# Substitutions in a minibinder directed at HypA

A valine on a strand of the hydrogenase maturation factor HypA, from Eubacteriales, offers a binder both its backbone for hydrogen bonding and its side chain for packing. Every structure and binding outcome here comes from computation, not experiment.

Target sequence: MHEMSYVLRLVNLAEEAAREQQAKRVTRILVSVGETSGVLPEYLHKYYTKAVQGTLLEGSVLETVDDPVVAVCSDCGLSYHPEKEHCYACPACGSNRADLSGGRGVKLVNIEIDGE

Starting 71-residue minibinder: QLAKTIRIKVGGKTVIFFEENLFMALKAVRYYIENGLKDSLSVTFDKPDEDDEDDEIYEELIDEILDLLNQ

Backbone model:
């Protein structure tokens, strides 16, 4: 059950962070899912309720946000998402020279905790 | 063990931002101020003992958030 392993890692990280803040419970977590991570957000959601049972996250909401690859064209400076329709080249000038960022990993962005 | 965090307390809730996503705390502070929550807004910056003291990006982020809070 490889998808559950990803969810359990995120839950463990969130619970550790909550305990360091001496939180009584977690109400929400936000996770960024990198375009190139090989993880689909639907798998995280599918297993989340089960994964949080018995933790400080029980009853919490999982939210995800996409972390796409962003290219900055070295020739014209346009910021764009590489698309297959343009052979992954700059859509403005056709350059294949770009600096790439983003789109990697599955990361805990934040947690929300109740109380003070 | 988490390295750097930014904690935002607002409206009885606490939201904690981590490491590579600390810049999103700035967006959150801006959002809360724009929605009239400034009076209930408190921000805490946590830095572990082991981190380098010369993290310019983190310090610049702190300065921007403090500027928003003092406007």
């Amino acid at each position: 059950m490889h998808e559950m392993s990803y969810v359990l890692r995120l839950v463990n990280l969130a619970e550790e962070a909550a305990r360091e803040q001496q939180a009584k419970r977690v109400t929400r977590i936000l996770v960024s899912v990198g375009e190139t991570s090989g993880v689909l957000p639907e798998y995280l959601h599918k297993y989340y309720t089960k994964a949080v049972q018995g933790t400080l996250l029980e009853g919490s909401v999982l939210e995800t946000v996409d972390d796409p690859v962003v290219a900055v064209c070295s020739d014209c400076g346009l910021s764009y998402h590489p698309e297959k329709e343009h052979c992954y080249a700059c859509p403005a000038c056709g350059s294949n020279r770009a600096d790439l960022s983003g789109g990697r990993g599955v990361k805990l962005v934040n947690i929300e905790i109740d109380g003070e | 063990q988490l390295a750097k965090t930014i904690r935002i307390k607002v409206g009885g809730k606490t939201v904690i931002f981590f490491e590579e996503n600390l810049f999103m705390a700035l967006k959150a502070v801006r959002y809360y101020i724009e929605n009239g929550l400034k009076d209930s807004l408190s921000v805490t910056f946590d830095k572990p003992d082991e981190d380098d003291e010369d993290d310019e990006i983190y310090e610049e982020l702190i300065d921007e958030i403090l500027d928003l809070l003092n406007q």

The binder's second strand pairs with that target strand, binder T14, I16 and F18 making backbone hydrogen bonds to target I113, I111 and V109, respectively. Binder R7, I16 and F18 also reach a neighbouring target helix bearing A17 and Q21. Each step is compared with the working design, the best so far.

Step 1. Predicted binding to the target, given R7Y, F17N and N21I, drops. Beforehand, binder R7 hydrogen-bonds to target Q21, while F17 and N21 rest against target N110 and V109. The variant cannot be placed reliably, so its contacts are unknown. Losing the arginine's bond or the phenyl ring's surface may contribute.

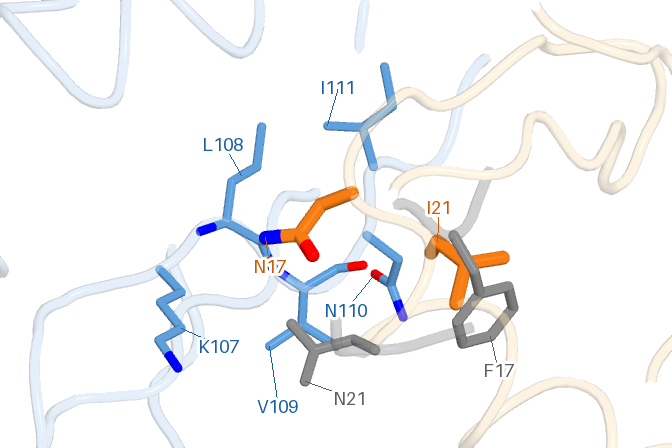
F17N and N21I are overlaid on the earlier pose near target V109 and N110, with old side chains gray, new ones orange and target residues blue. In every panel, a dashed line is a polar contact in that particular model; only those that persist from model to model count as bonds in the text.

Step 2. Think of R7E, V15M and F18N as a downgrade to predicted binding. Binder F18 ordinarily lies among target A17, L108, N110 and I111, spanning helix and strand. A small, polar asparagine probably suits this largely nonpolar patch poorly. However, no dependable pose emerges, and the other substitutions alter side chains facing target Q21, N110 and E112.

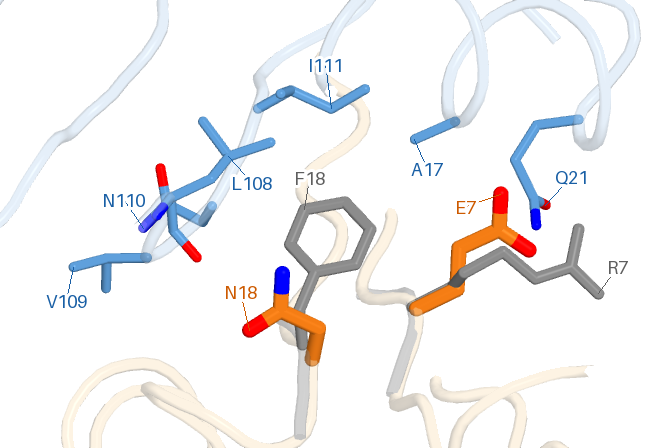
F18N and R7E are overlaid on the earlier pose near target A17, Q21 and L108.

Step 3. For the K9H, I16N and D46Q variant, modelled binding deteriorates. Binder K9 and D46 only graze the target, whereas I16 sits against target Q21 and I111 in the middle of the paired strand. Making that position polar is the likeliest cause, although the variant's placement is uncertain. The starting design stays.

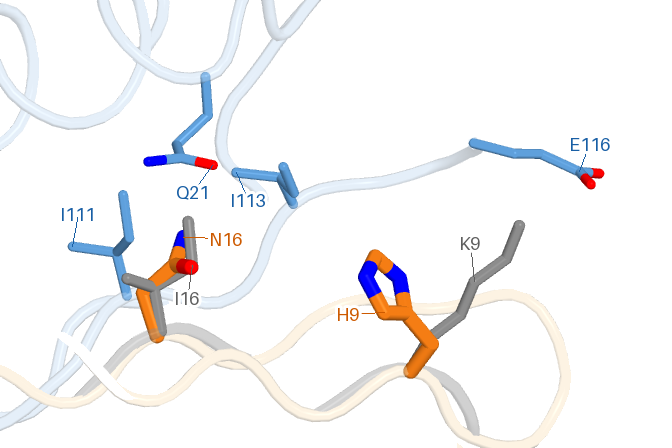
I16N and K9H are overlaid on the earlier pose near target Q21, I111 and E116.

Step 4. The predicted outcome of Q1S, L2N and V15I is a gain in binding. Binder I15 meets target N110 and E112 as valine does, perhaps more fully with its extra carbon. Binder S1 still brushes target E20, and N2 has no lasting contact. The contacts single out no cause, and all three substitutions enter the working design.

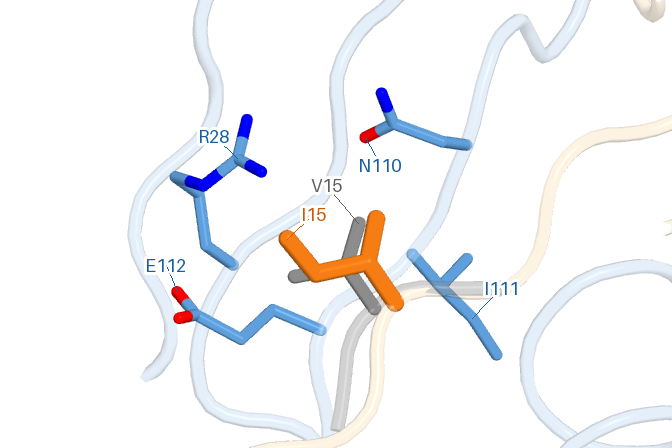
V15I is shown with target R28, N110 and E112.

Step 5. Binding is computed for G12D, T14W and M24F, which together hurt it. In the working design, binder G12 and T14 bond to the backbone of target G115 and I113, and binder M24 touches target V109. Replacing a flexible glycine and adding bulky rings could disturb the pairing, but there is no trustworthy pose to confirm this.

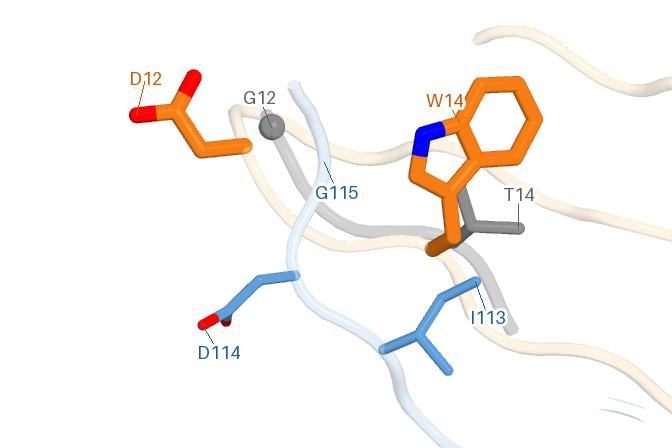
T14W and G12D are shown with target I113, D114 and G115.

Step 6. With I16V, F17H and F18Y, the binder is expected to bind far less avidly. These consecutive positions normally cover target N110, I111 and the adjacent helix. Each change looks conservative, yet together they trim nonpolar bulk and add polar groups, which this patch may tolerate badly. The new contacts cannot be assigned, and the set is dropped.

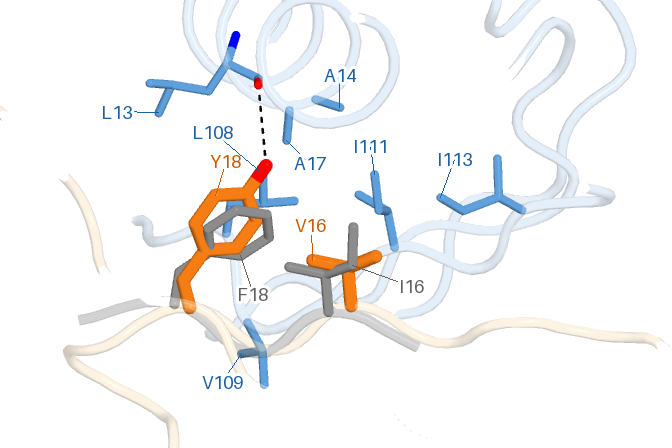
F18Y and I16V are shown with target A17, L108 and I111.

Step 7. Predicted binding, given R7K and D46L, rises sharply. Binder K7 keeps the hydrogen bond and packing with target Q21 and adds a salt bridge to target E116, which binder K9 and T14 now also engage. Binder L46 merely skims target Q21, but removing an aspartate may leave the lysines freer to pair with the target. Salt bridges to target E112 and K107 and the backbone bond to G115 disappear. Both substitutions are kept, their separate contributions unresolved.

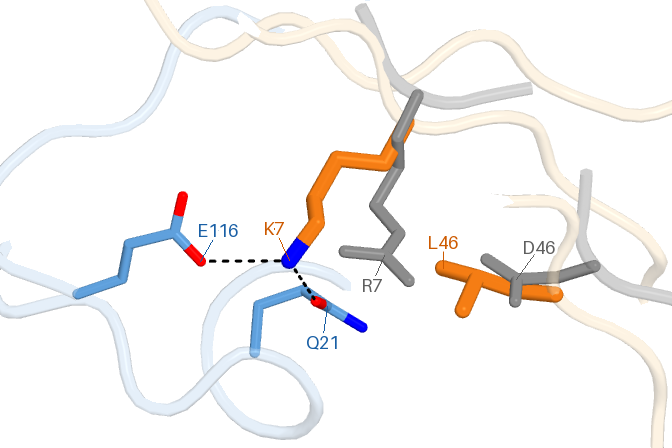
R7K and D46L are shown with target Q21 and E116.

Step 8. Think of I15S and I16T as a severe downgrade to modelled binding. The isoleucines cover target N110, Q21 and I111, and without them no reliable complex is obtained. Smaller hydroxyl-bearing residues can still make backbone bonds, so the result suggests that pairing here also needs nonpolar side-chain bulk.

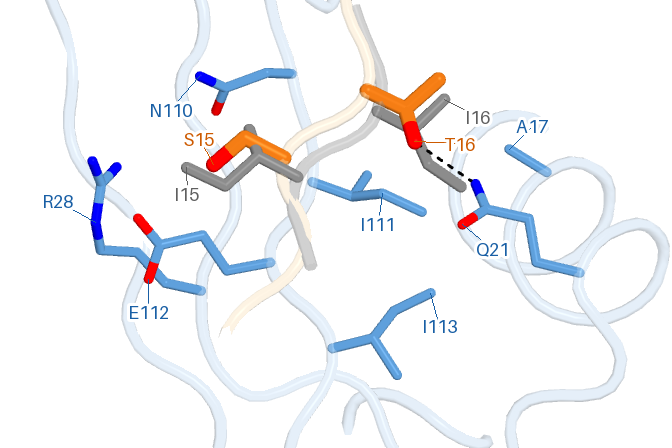
I16T and I15S are shown with target Q21, N110 and I111.

Step 9. For the F18L, N21L and L46N variant, predicted binding persists about unchanged. Binder L18 retains target L108 and the backbone bond to V109 but gives up A17, N110 and I111. Binder L21 adds contact with target K107, and F17 with V109, possibly compensating, while N46 has no stable partner. The working design stands.

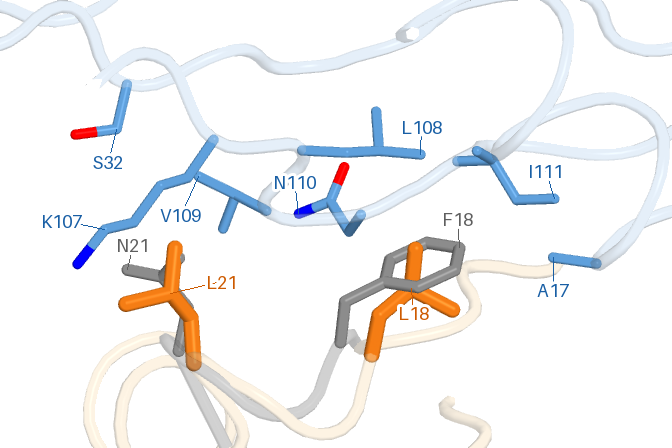
F18L and N21L are shown with target K107, L108 and V109.

Step 10. The computed outcome of K13L, I15K and N21D is a loss of binding. Binder L13 and D21 preserve contact with target E112 and V109, and K15 gains a salt bridge to E112. However, position 15 leaves target N110, and binder T14 stops packing against target E116. An exposed charge pair may be poor compensation for that packing.

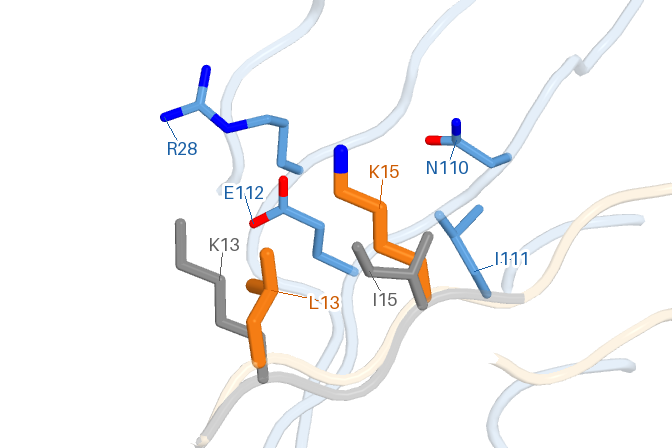
I15K and K13L are shown with target R28, N110 and E112.

Step 11. Binding is modelled for K13R, N21H and L46E, which together weaken it. Binder R13 forms a salt bridge with target E112, though close to the like-charged target R28, and H21 adds contact with target K107. Binder S1 and T14 lose hydrogen bonds to target E20 and E116, respectively. Restoring an acid at position 46 might unsettle the polar contacts around target E116.

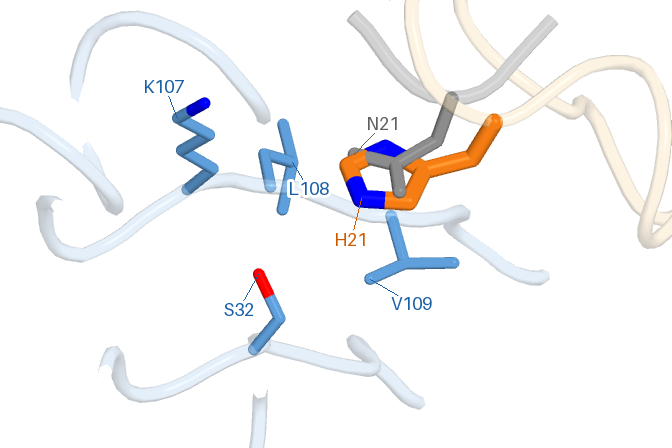
N21H is shown with target K107 and V109.

Step 12. With K13R alone, the binder is predicted to bind more avidly. Where lysine only lies against target E112, arginine adds a salt bridge, apparently outweighing repulsion from target R28. Binder E20 also regains its bridge to target K107. K13R is carried forward, and its result implicates N21H, L46E or both in the preceding loss.

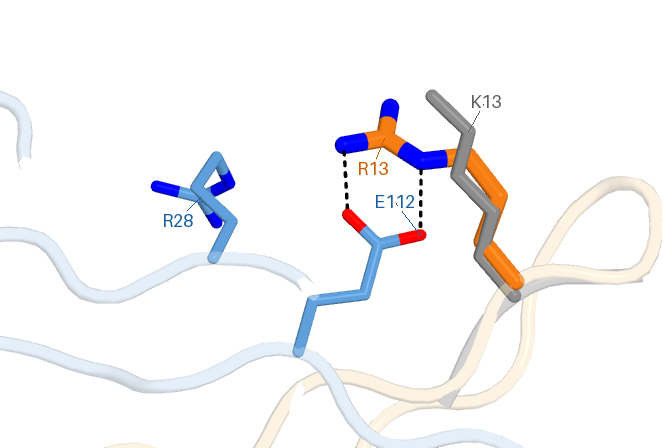
K13R is shown with target R28 and E112.

Step 13. Computed binding, given E19Q, N21E and L22A, rises. Binder E21 touches target V109 as asparagine does, and positions 19 and 22 have no persistent target contact before or after. Binder F17 gains target V109, while F18 loses target I111 and binder E20 loses target K107. These shifts do not explain the gain. All three substitutions are retained.

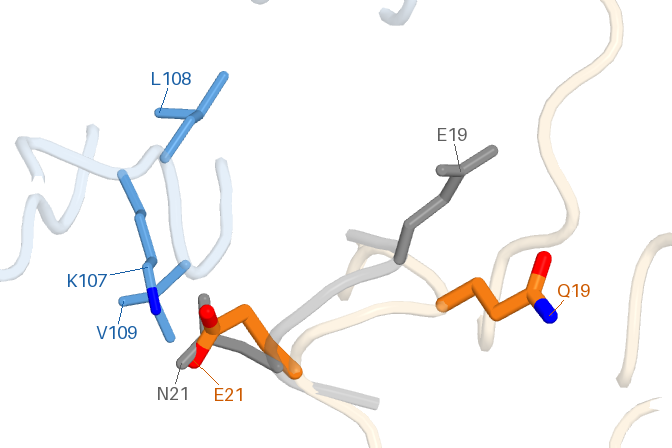
N21E and E19Q are shown with target K107, L108 and V109.

Step 14. Think of L26K, S40E and E59D as a downgrade to expected binding. None of these positions steadily touches the target in either form. Binder F18 recovers target I111 and F17 loses target V109, which leaves the decline unexplained. An effect on the binder's own helices is possible.

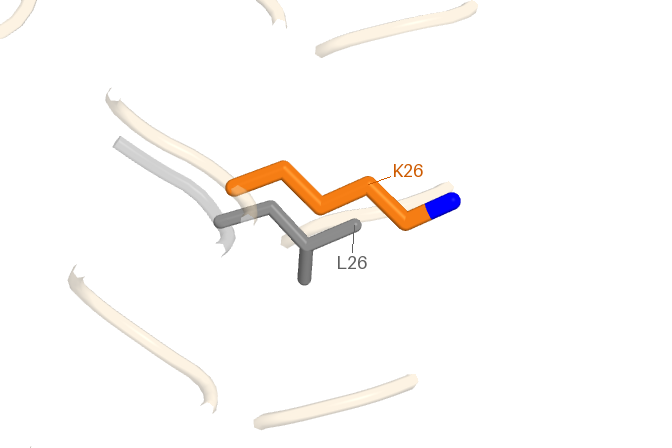
L26K is shown with no target residue near enough to draw.

Step 15. For the A3M, E50D and I57E variant, predicted binding improves. Binder M3 reaches target E16 and A17, helix residues that the short alanine does not engage. Binder D50 and E57 stay off the interface, making methionine the plausible but unproven contributor. Binder F18 regains target I111 and E21 meets target K107, while T14 loses its hydrogen bond to target E116. The set joins the working design.

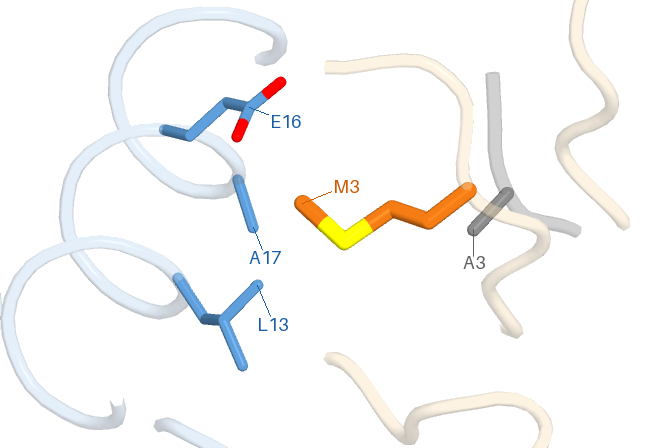
A3M is shown with target L13, E16 and A17.

Step 16. With K7E, F18W and E20R, the modelled binder holds the target far less avidly. Reversing the charge at binder position 7 removes its contacts with target Q21 and E116. Binder W18 still packs widely but loses the backbone bond to target V109, suggesting that the larger ring pries the strands apart. Binder R20 lacks the glutamate's faint contact with target K107. The set is discarded.

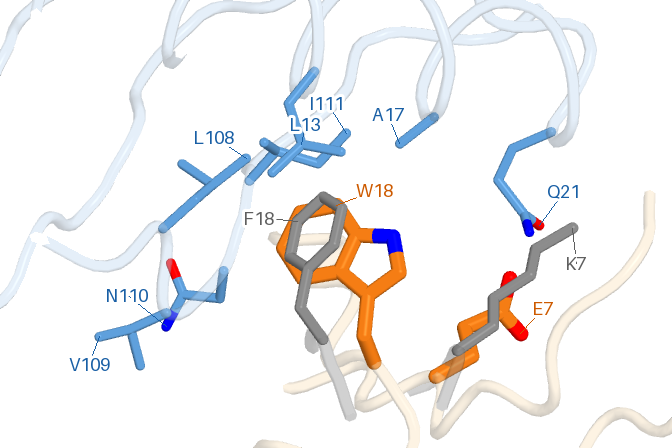
F18W and K7E are shown with target A17, Q21, V109 and I111.

The best design overall comes from step 15 and is predicted to bind far better than the start. It carries Q1S, L2N, A3M, R7K, K13R, V15I, E19Q, N21E, L22A, D46L, E50D and I57E.

Final sequence: SNMKTIKIKVGGRTIIFFQEEAFMALKAVRYYIENGLKDSLSVTFLKPDDDDEDDEEYEELIDEILDLLNQ

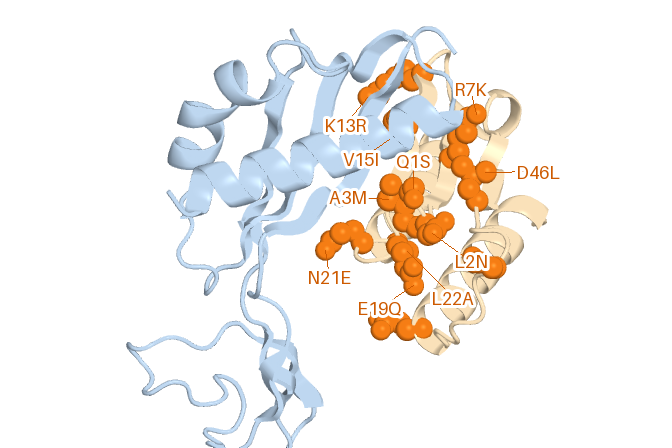
The final complex is shown with the target pale blue, the binder pale orange and side chains that differ from the start as orange spheres.

The predictions favor a binder strand whose positions 14, 16 and 18 pair with the backbone of target I113, I111 and V109. Threonine at 14, isoleucines at 15 and 16 and phenylalanines at 17 and 18 supply the packing, with leucine at 18 tolerated in one combination. Binder E21 and M24 cover target V109, and a long nonpolar side chain at 3 extends onto the target helix.

Around this core, the predictions favor positive charge facing the target's glutamates: lysines at 7 and 9 for E116, and arginine at 13 for E112. They disfavor small polar residues at 15 through 18, tyrosine or tryptophan at 18, and acids at 7 or 46. Only K13R is tested alone, so the other preferences are inferences from combined substitutions.